Nanobody design against a Xanthomonadaceae copper chaperone

A phenylalanine offers the only aromatic ring at this site on a Xanthomonadaceae copper chaperone, among helical leucines and charged side chains. The binder is a 119-residue nanobody. All structures and binding outcomes here are computed predictions, and none is measured.

Target sequence: MQLEFTIHAGTTRPDLAAVEGALLEFDPSALIDTDAASGNLRIWANASELELSLLLAKAGYPVPVSRIERMPSVCCGGCSG

Starting nanobody: QVQLQESGGGLVQAGGSLRLSCAASGIIIKYGIMAWYRQTPGKQRERIAIILMAGNTNYVDSVKGRFTISRDDAKNTMYLQMNSLIPEDTAVYYCNLESLENLEFLDFWGRGTQVTVSS

A model of the two together, with the target as the first chain:
């Protein structure tokens, strides 16, 4: 099952294509998005925070594990089904 | 100094098996992501199997069910068990280790080992 992560990169604007490329090398089903309001990265992947830190560094955006927040892994509030 | 040393390659008949090993020195594989790649003449190098720090594995479709990647962190060694080999598996096989040191991405490769599958 994929986990959801929020990467608190501040005002840095990573190249999503580069990050996505690195993620897909490890998890072909991985997804990445940006939160337009905050500019944070959102990543859905079957990986640990340490692996994500490595993958982000590979893409040129080194981020310490302390800036990687694991979101609750259950479905969204009010899920039907 | 970091070194990755592949072994176990060679010539094998179609339908046969080989086990490749990749022994690491100068670095601990436990905290890294490891993979096997292969390259055939005239094609780009292809990652065929990957094993994450937590042990999750992924394979390209062409090797699923025939190849098994594994790691023995106590021996600092990764393996590729290759079963039901076919001539299309003929390639140079490379060991890869990716790691992070002080937020710096580090990427290490072995020299490669030739696998030749005869029909």

Numbering is sequential along each chain, with no antibody scheme. At the start, binder I33 (CDR1), I50 and L52 (CDR2) surround target F26, while CDR3 lies along the target helix carrying L54 and K58. Every change is to the binder, and each variant is compared with the baseline, the best design so far.

1. Q: How does a variant fare with L to A at position 52, L to F at position 103 and F to W at position 105? A: It ranks far worse, and no reliable pose emerges. In the baseline, L52 meets target F26 and E51, while CDR3's L103 meets target P64 and F105 covers target L54, A57 and K58. Lost CDR2 packing or CDR3 crowding could be responsible.

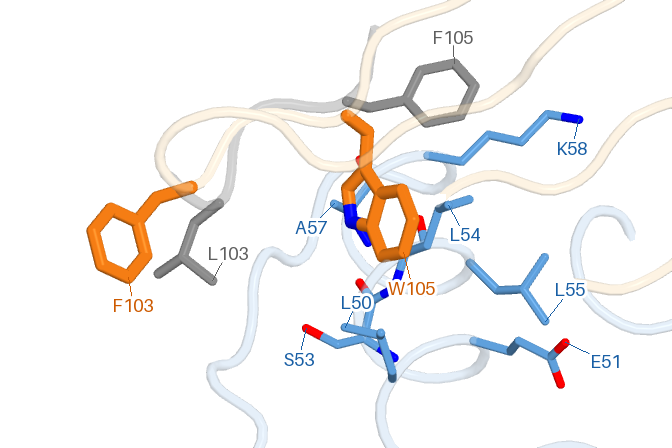
F to W at 105 and L to F at 103, overlaid on the baseline pose near target L54, A57 and K58, with old side chains gray, new ones orange and target residues blue. Only one of the repeated predictions is pictured each time, with dashes for its possible hydrogen bonds; some don't hold up in repeat predictions, and the text doesn't count them.

2. Q: What follows from L to I at position 100 and L to S at position 103? A: The variant ranks far worse, with its placement uncertain. These CDR3 leucines rest on target S53 and P64 respectively. Isoleucine branches nearer the backbone and serine offers little nonpolar surface, so either might loosen the fit.

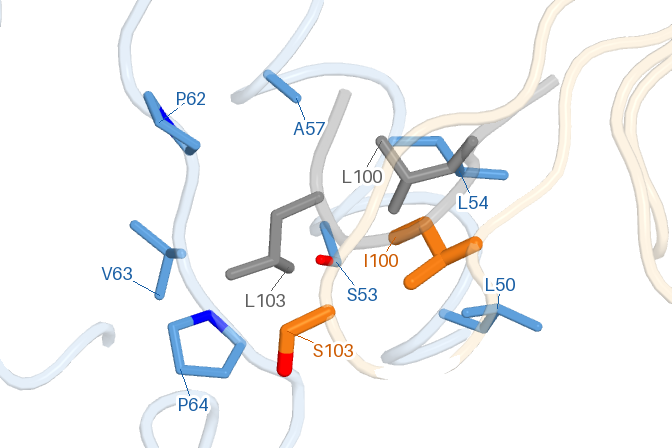
L to I at 100 and L to S at 103, near target S53 and P64.

3. Q: What about I to L at position 50, N to Y at position 56 and E to F at position 98? A: This ranks worse and yields no dependable pose. Baseline I50 contacts target F26, N56 in CDR2 hydrogen-bonds to target N46, and E98 in CDR3 forms a salt bridge with target K58. Phenylalanine would remove a possible repulsion from target E25, but also that bridge.

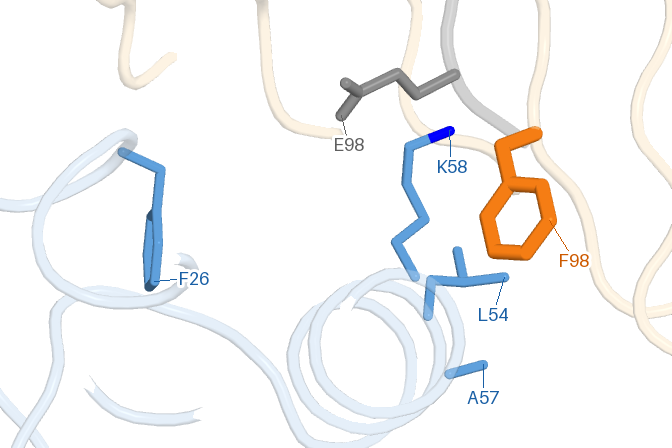
E to F at 98, near target F26, L54 and K58.

4. Q: How does I to L at position 50 do alongside F to L at position 105? A: It ranks worse, without a convincing pose. Both positions stay hydrophobic, so shape may matter, whether against target F26 or where the ring of F105 covers target L54, A57 and K58.

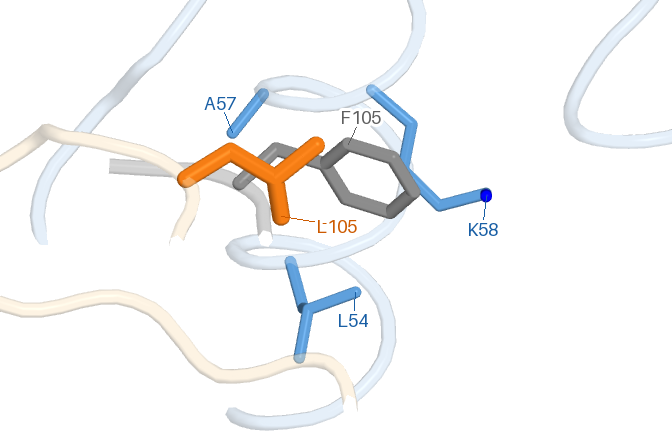
F to L at 105, near target L54, A57 and K58.

5. Q: What comes of I to V at position 33 and L to Y at position 103? A: The pair ranks far worse, and the complex is unresolved. Valine may fall short where I33 reaches target F26, E51 and L54, or tyrosine may be too bulky beside target P64.

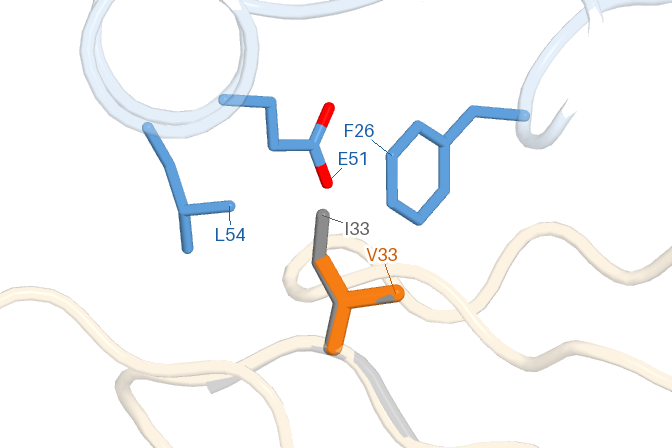
I to V at 33, overlaid on the baseline pose near target F26, E51 and L54.

6. Q: Where do E to L at position 98 and L to R at position 103 leave the design? A: It ranks worse, with no trustworthy pose. Leucine cannot pair with the charge of target K58, and arginine brings a charge to the nonpolar contact with target P64. Either could contribute.

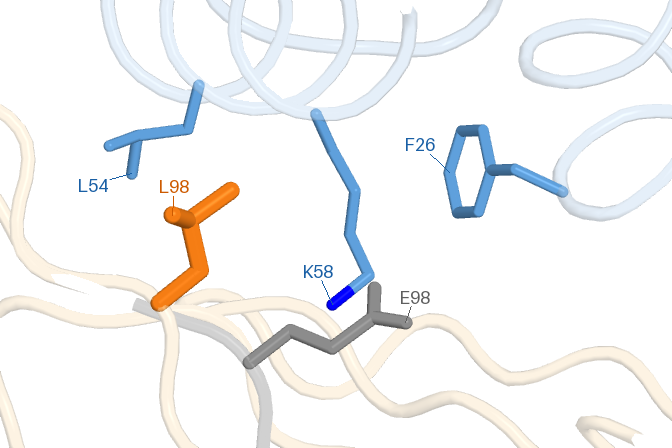
E to L at 98, near target F26, L54 and K58.

7. Q: What happens with L to F at position 52 and L to K at position 100? A: The result ranks far worse and has no settled pose. A ring may crowd target F26 and E51, where L52 sits, while lysine adds charge beside target S53. Their effects cannot be separated.

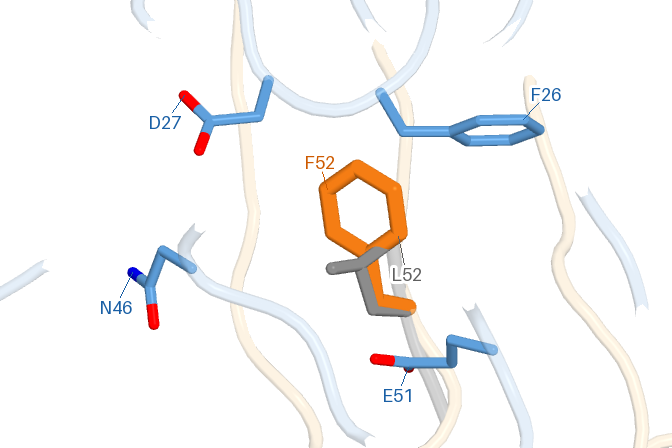
L to F at 52, overlaid on the baseline pose near target F26 and E51.

8. Q: How do E to R at position 98 and S to T at position 99 fare? A: Together they rank far worse, leaving the pose in doubt. S99 in CDR3 only grazes target L54. The likelier cost is the charge reversal, which would replace attraction to target K58 with repulsion.

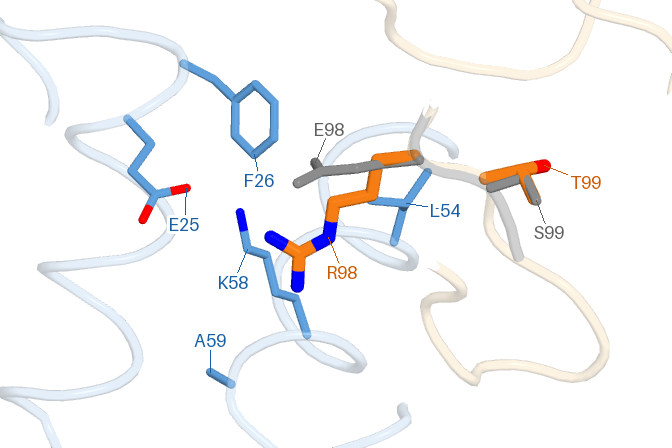
E to R at 98 and S to T at 99, overlaid on the baseline pose near target E25, L54 and K58.

9. Q: What results from L to S at position 52 and F to Y at position 105? A: This variant ranks far better and becomes the baseline. S52 still contacts target F26 but no longer presses on target E51, while Y105 keeps the ring contacts with target L54, A57 and K58. A small polar group may suit the glutamate's surroundings, and tyrosine adds polarity near the lysine, but neither change is tested alone.

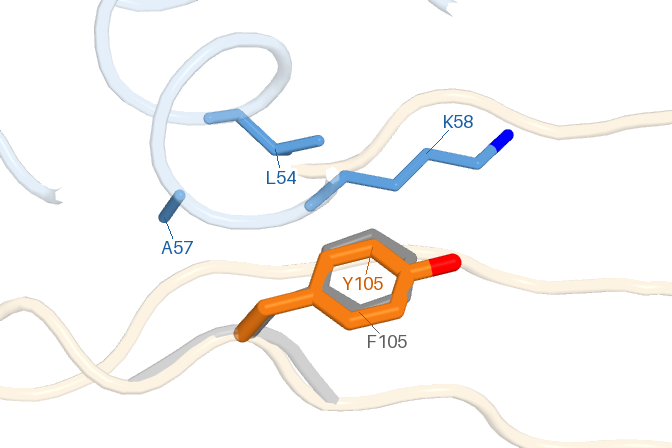
F to Y at 105, near target L54, A57 and K58.

10. Q: What about I to Y at position 33, S to D at position 52 and L to I at position 100? A: The combination ranks far worse, with no reliable placement. Baseline I33 now also reaches target L55, and L100 meets target S53 and L54. Both new shapes could disturb that packing, and aspartate might repel target E51.

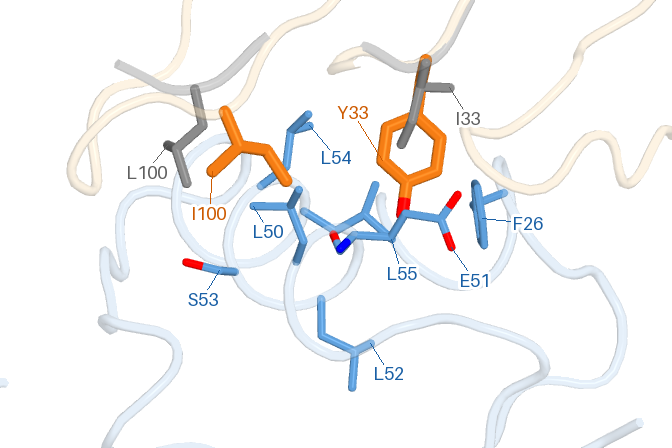
I to Y at 33 and L to I at 100, overlaid on the baseline pose near target F26, S53, L54 and L55.

11. Q: How does the design respond to S to H at position 52, N to Y at position 56 and Y to D at position 105? A: It ranks far worse, and its pose is unclear. Rings replace smaller residues beside target F26 and N46, while aspartate gives up the aromatic cover over target L54, A57 and K58. Crowding and lost packing are both plausible.

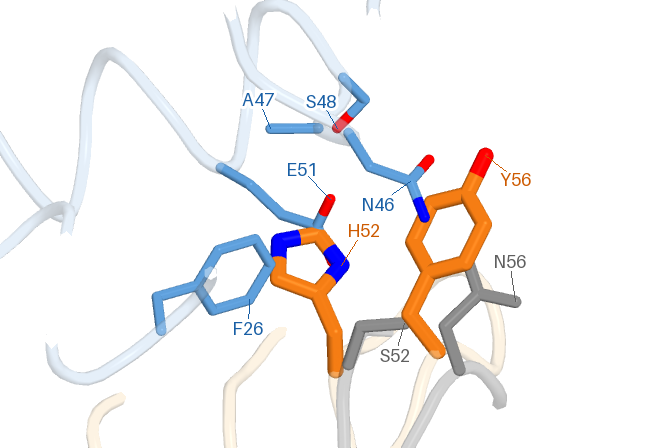
S to H at 52 and N to Y at 56, overlaid on the baseline pose near target F26, N46 and E51.

12. Q: What follows from A to T at position 54, N to R at position 56 and S to G at position 99? A: The variant ranks better, and all three changes carry forward. R56 lies against target N46, which N56 by now only brushes, and S52 gains a hydrogen bond to target E51. T54 (CDR2) and G99 stay marginal, near target E51 and L54 respectively. The gains apparently outweigh the lost contacts of I33 with target L55, I50 with target F26, and N58 with that residue's backbone.

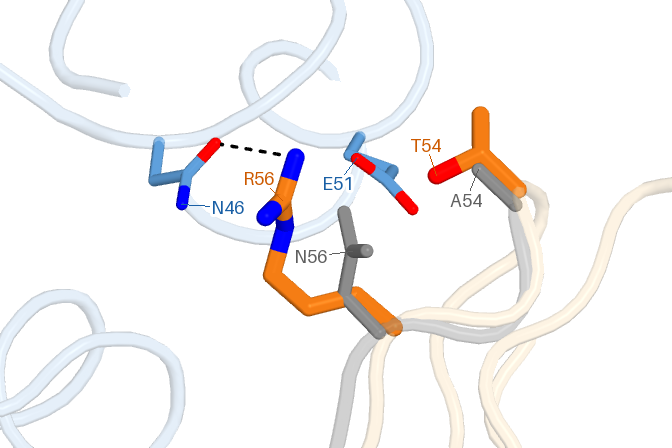
N to R at 56 and A to T at 54, near target N46 and E51.

13. Q: What do E to D at position 98 and L to V at position 100 bring? A: These shorter side chains rank far worse. D98 keeps the salt bridge to target K58, but V100 holds only target L54 and loses S53. Y105 slips off target L54, though I33 regains target L55. Retaining the charge pair is evidently not enough.

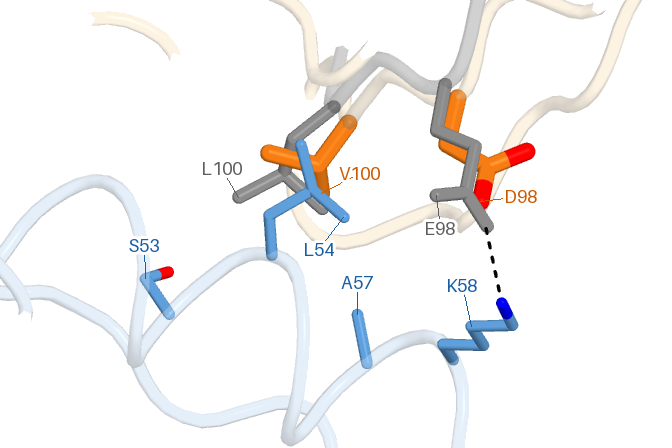
L to V at 100 and E to D at 98, near target S53, L54 and K58.

14. Q: How do L to K at position 100 and L to M at position 103 compare with the baseline? A: They rank worse. K100 adds a hydrogen bond to target S53 and reaches target A57, while M103 extends from target P64 to P62 and V63. These richer contacts do not explain the drop, although flexible side chains can be costly to immobilize.

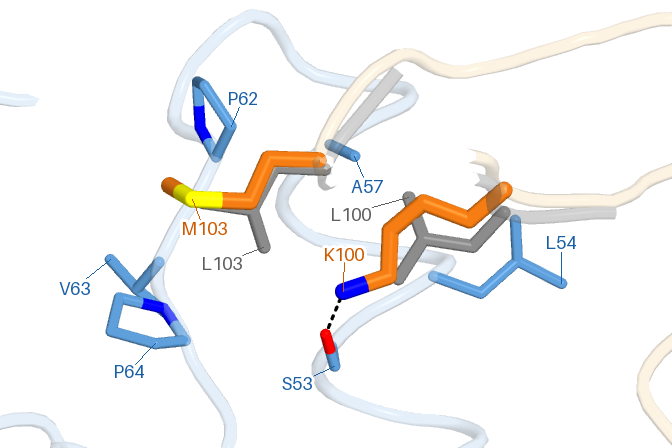
L to M at 103 and L to K at 100, near target S53, A57, P62, V63 and P64.

15. Q: What comes of E to D at position 98 and Y to N at position 105? A: The design ranks far worse and lacks a credible pose. Aspartate can still reach target K58, as variant 13 shows, but asparagine probably cannot replace a ring across target L54, A57 and K58.

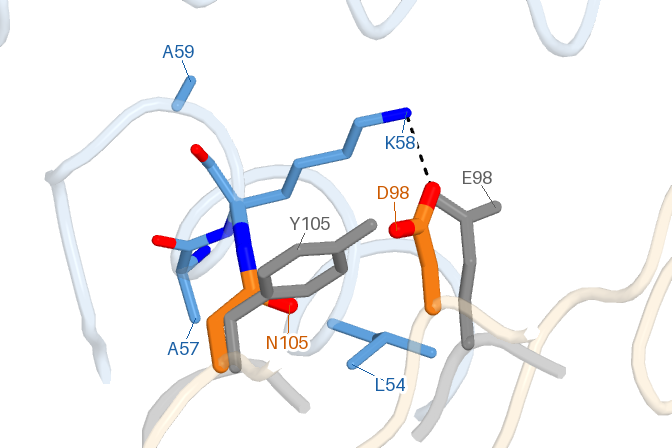
Y to N at 105 and E to D at 98, near target L54, A57 and K58.

16. Q: What happens with S to D at position 52 and T to S at position 54? A: This pair ranks worse. D52 contacts target F26 and E51, but trades serine's hydrogen bond to E51 for neighbouring negative charges. That is the likelier cause, since S54, like T54, scarcely meets the target.

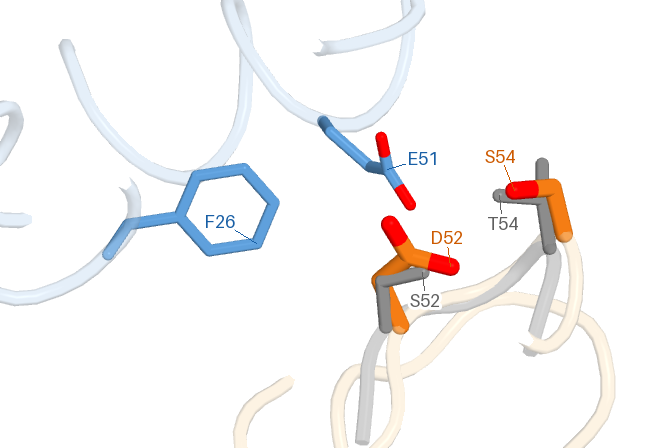
S to D at 52 and T to S at 54, near target F26 and E51.

17. Q: Where do I to T at position 28 and N to D at position 58 leave the design? A: It ranks better and becomes the baseline. Position 28 in CDR1 has no persistent target contact before or after, and position 58 in CDR2 merely shifts from grazing target F26 to grazing target P28. The contacts leave the gain unexplained.

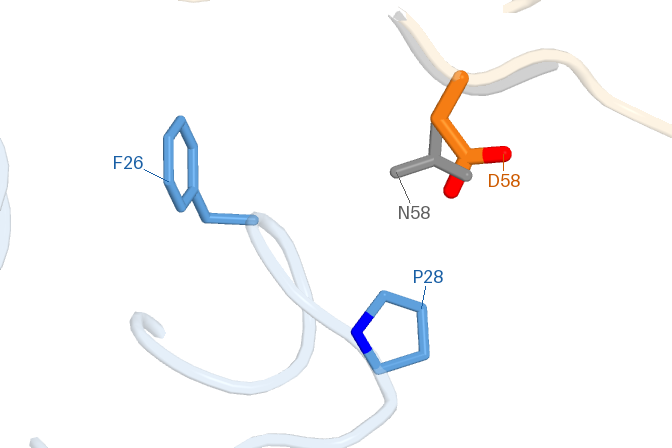
N to D at 58, near target F26 and P28.

18. Q: What about S to T at position 52, G to D at position 99 and L to N at position 103? A: The variant ranks far worse. T52 keeps serine's contacts with target F26 and E51, D99 stays peripheral, N103 still meets target P64, and E98 even gains packing on target L54. No lost contact accounts for this, though a polar amide may suit proline less well than leucine does.

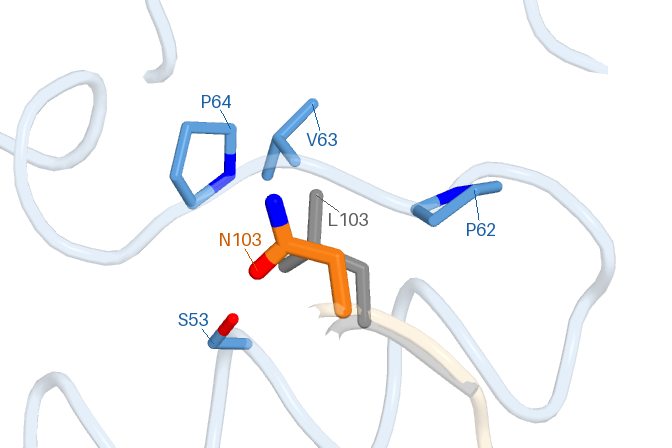
L to N at 103, near target P62, V63 and P64.

19. Q: How does a variant fare with I to Y at position 33, T to N at position 54 and R to K at position 56? A: It ranks far worse. Y33 keeps isoleucine's partners, target F26, E51 and L54, and N54 remains marginal. Baseline R56 by now lies against target F26 and N46 and hydrogen-bonds to the F26 backbone, whereas K56 only bonds to the N46 backbone. S52 also loses target F26, so a looser hold on that residue may explain the drop.

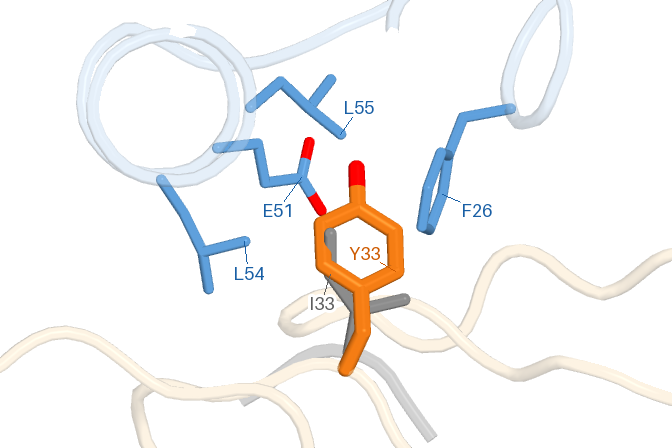
I to Y at 33, near target F26, E51, L54 and L55.

The best design overall is variant 17, which ranks far better than the start and has a confidently predicted interface. It carries T28, S52, T54, R56, D58, G99 and Y105.

Final nanobody: QVQLQESGGGLVQAGGSLRLSCAASGITIKYGIMAWYRQTPGKQRERIAIISMTGRTDYVDSVKGRFTISRDDAKNTMYLQMNSLIPEDTAVYYCNLEGLENLEYLDFWGRGTQVTVSS

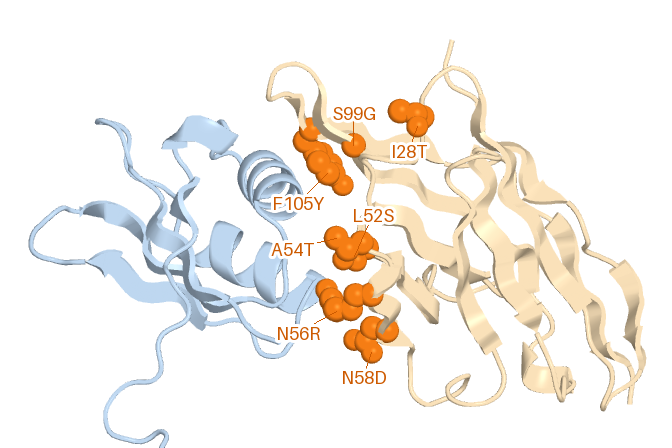
The final complex, with the target pale blue, the binder pale orange and side chains that differ from the start as orange spheres.

Because the changes come in groups, preferences at single positions are inferences. Around target F26, the predictions favor a branched hydrophobe in I33, a small hydroxyl in S52 that also bonds to target E51, and the long reach of R56 across target F26 and N46. Two contacts are never varied: framework R47 bonds to the backbone of target E25, and binder M53 rests on target L50, E51 and L54 while bonding to E51 through its backbone.

In CDR3, the predictions favor E98 paired with target K58, leucines at 100 and 103 against target S53, L54 and P64, and tyrosine's ring at 105 across target L54, A57 and K58. They weigh against rings or negative charge at 52, smaller or bulkier residues at 33, replacing E98 or either leucine, and non-aromatic residues at 105.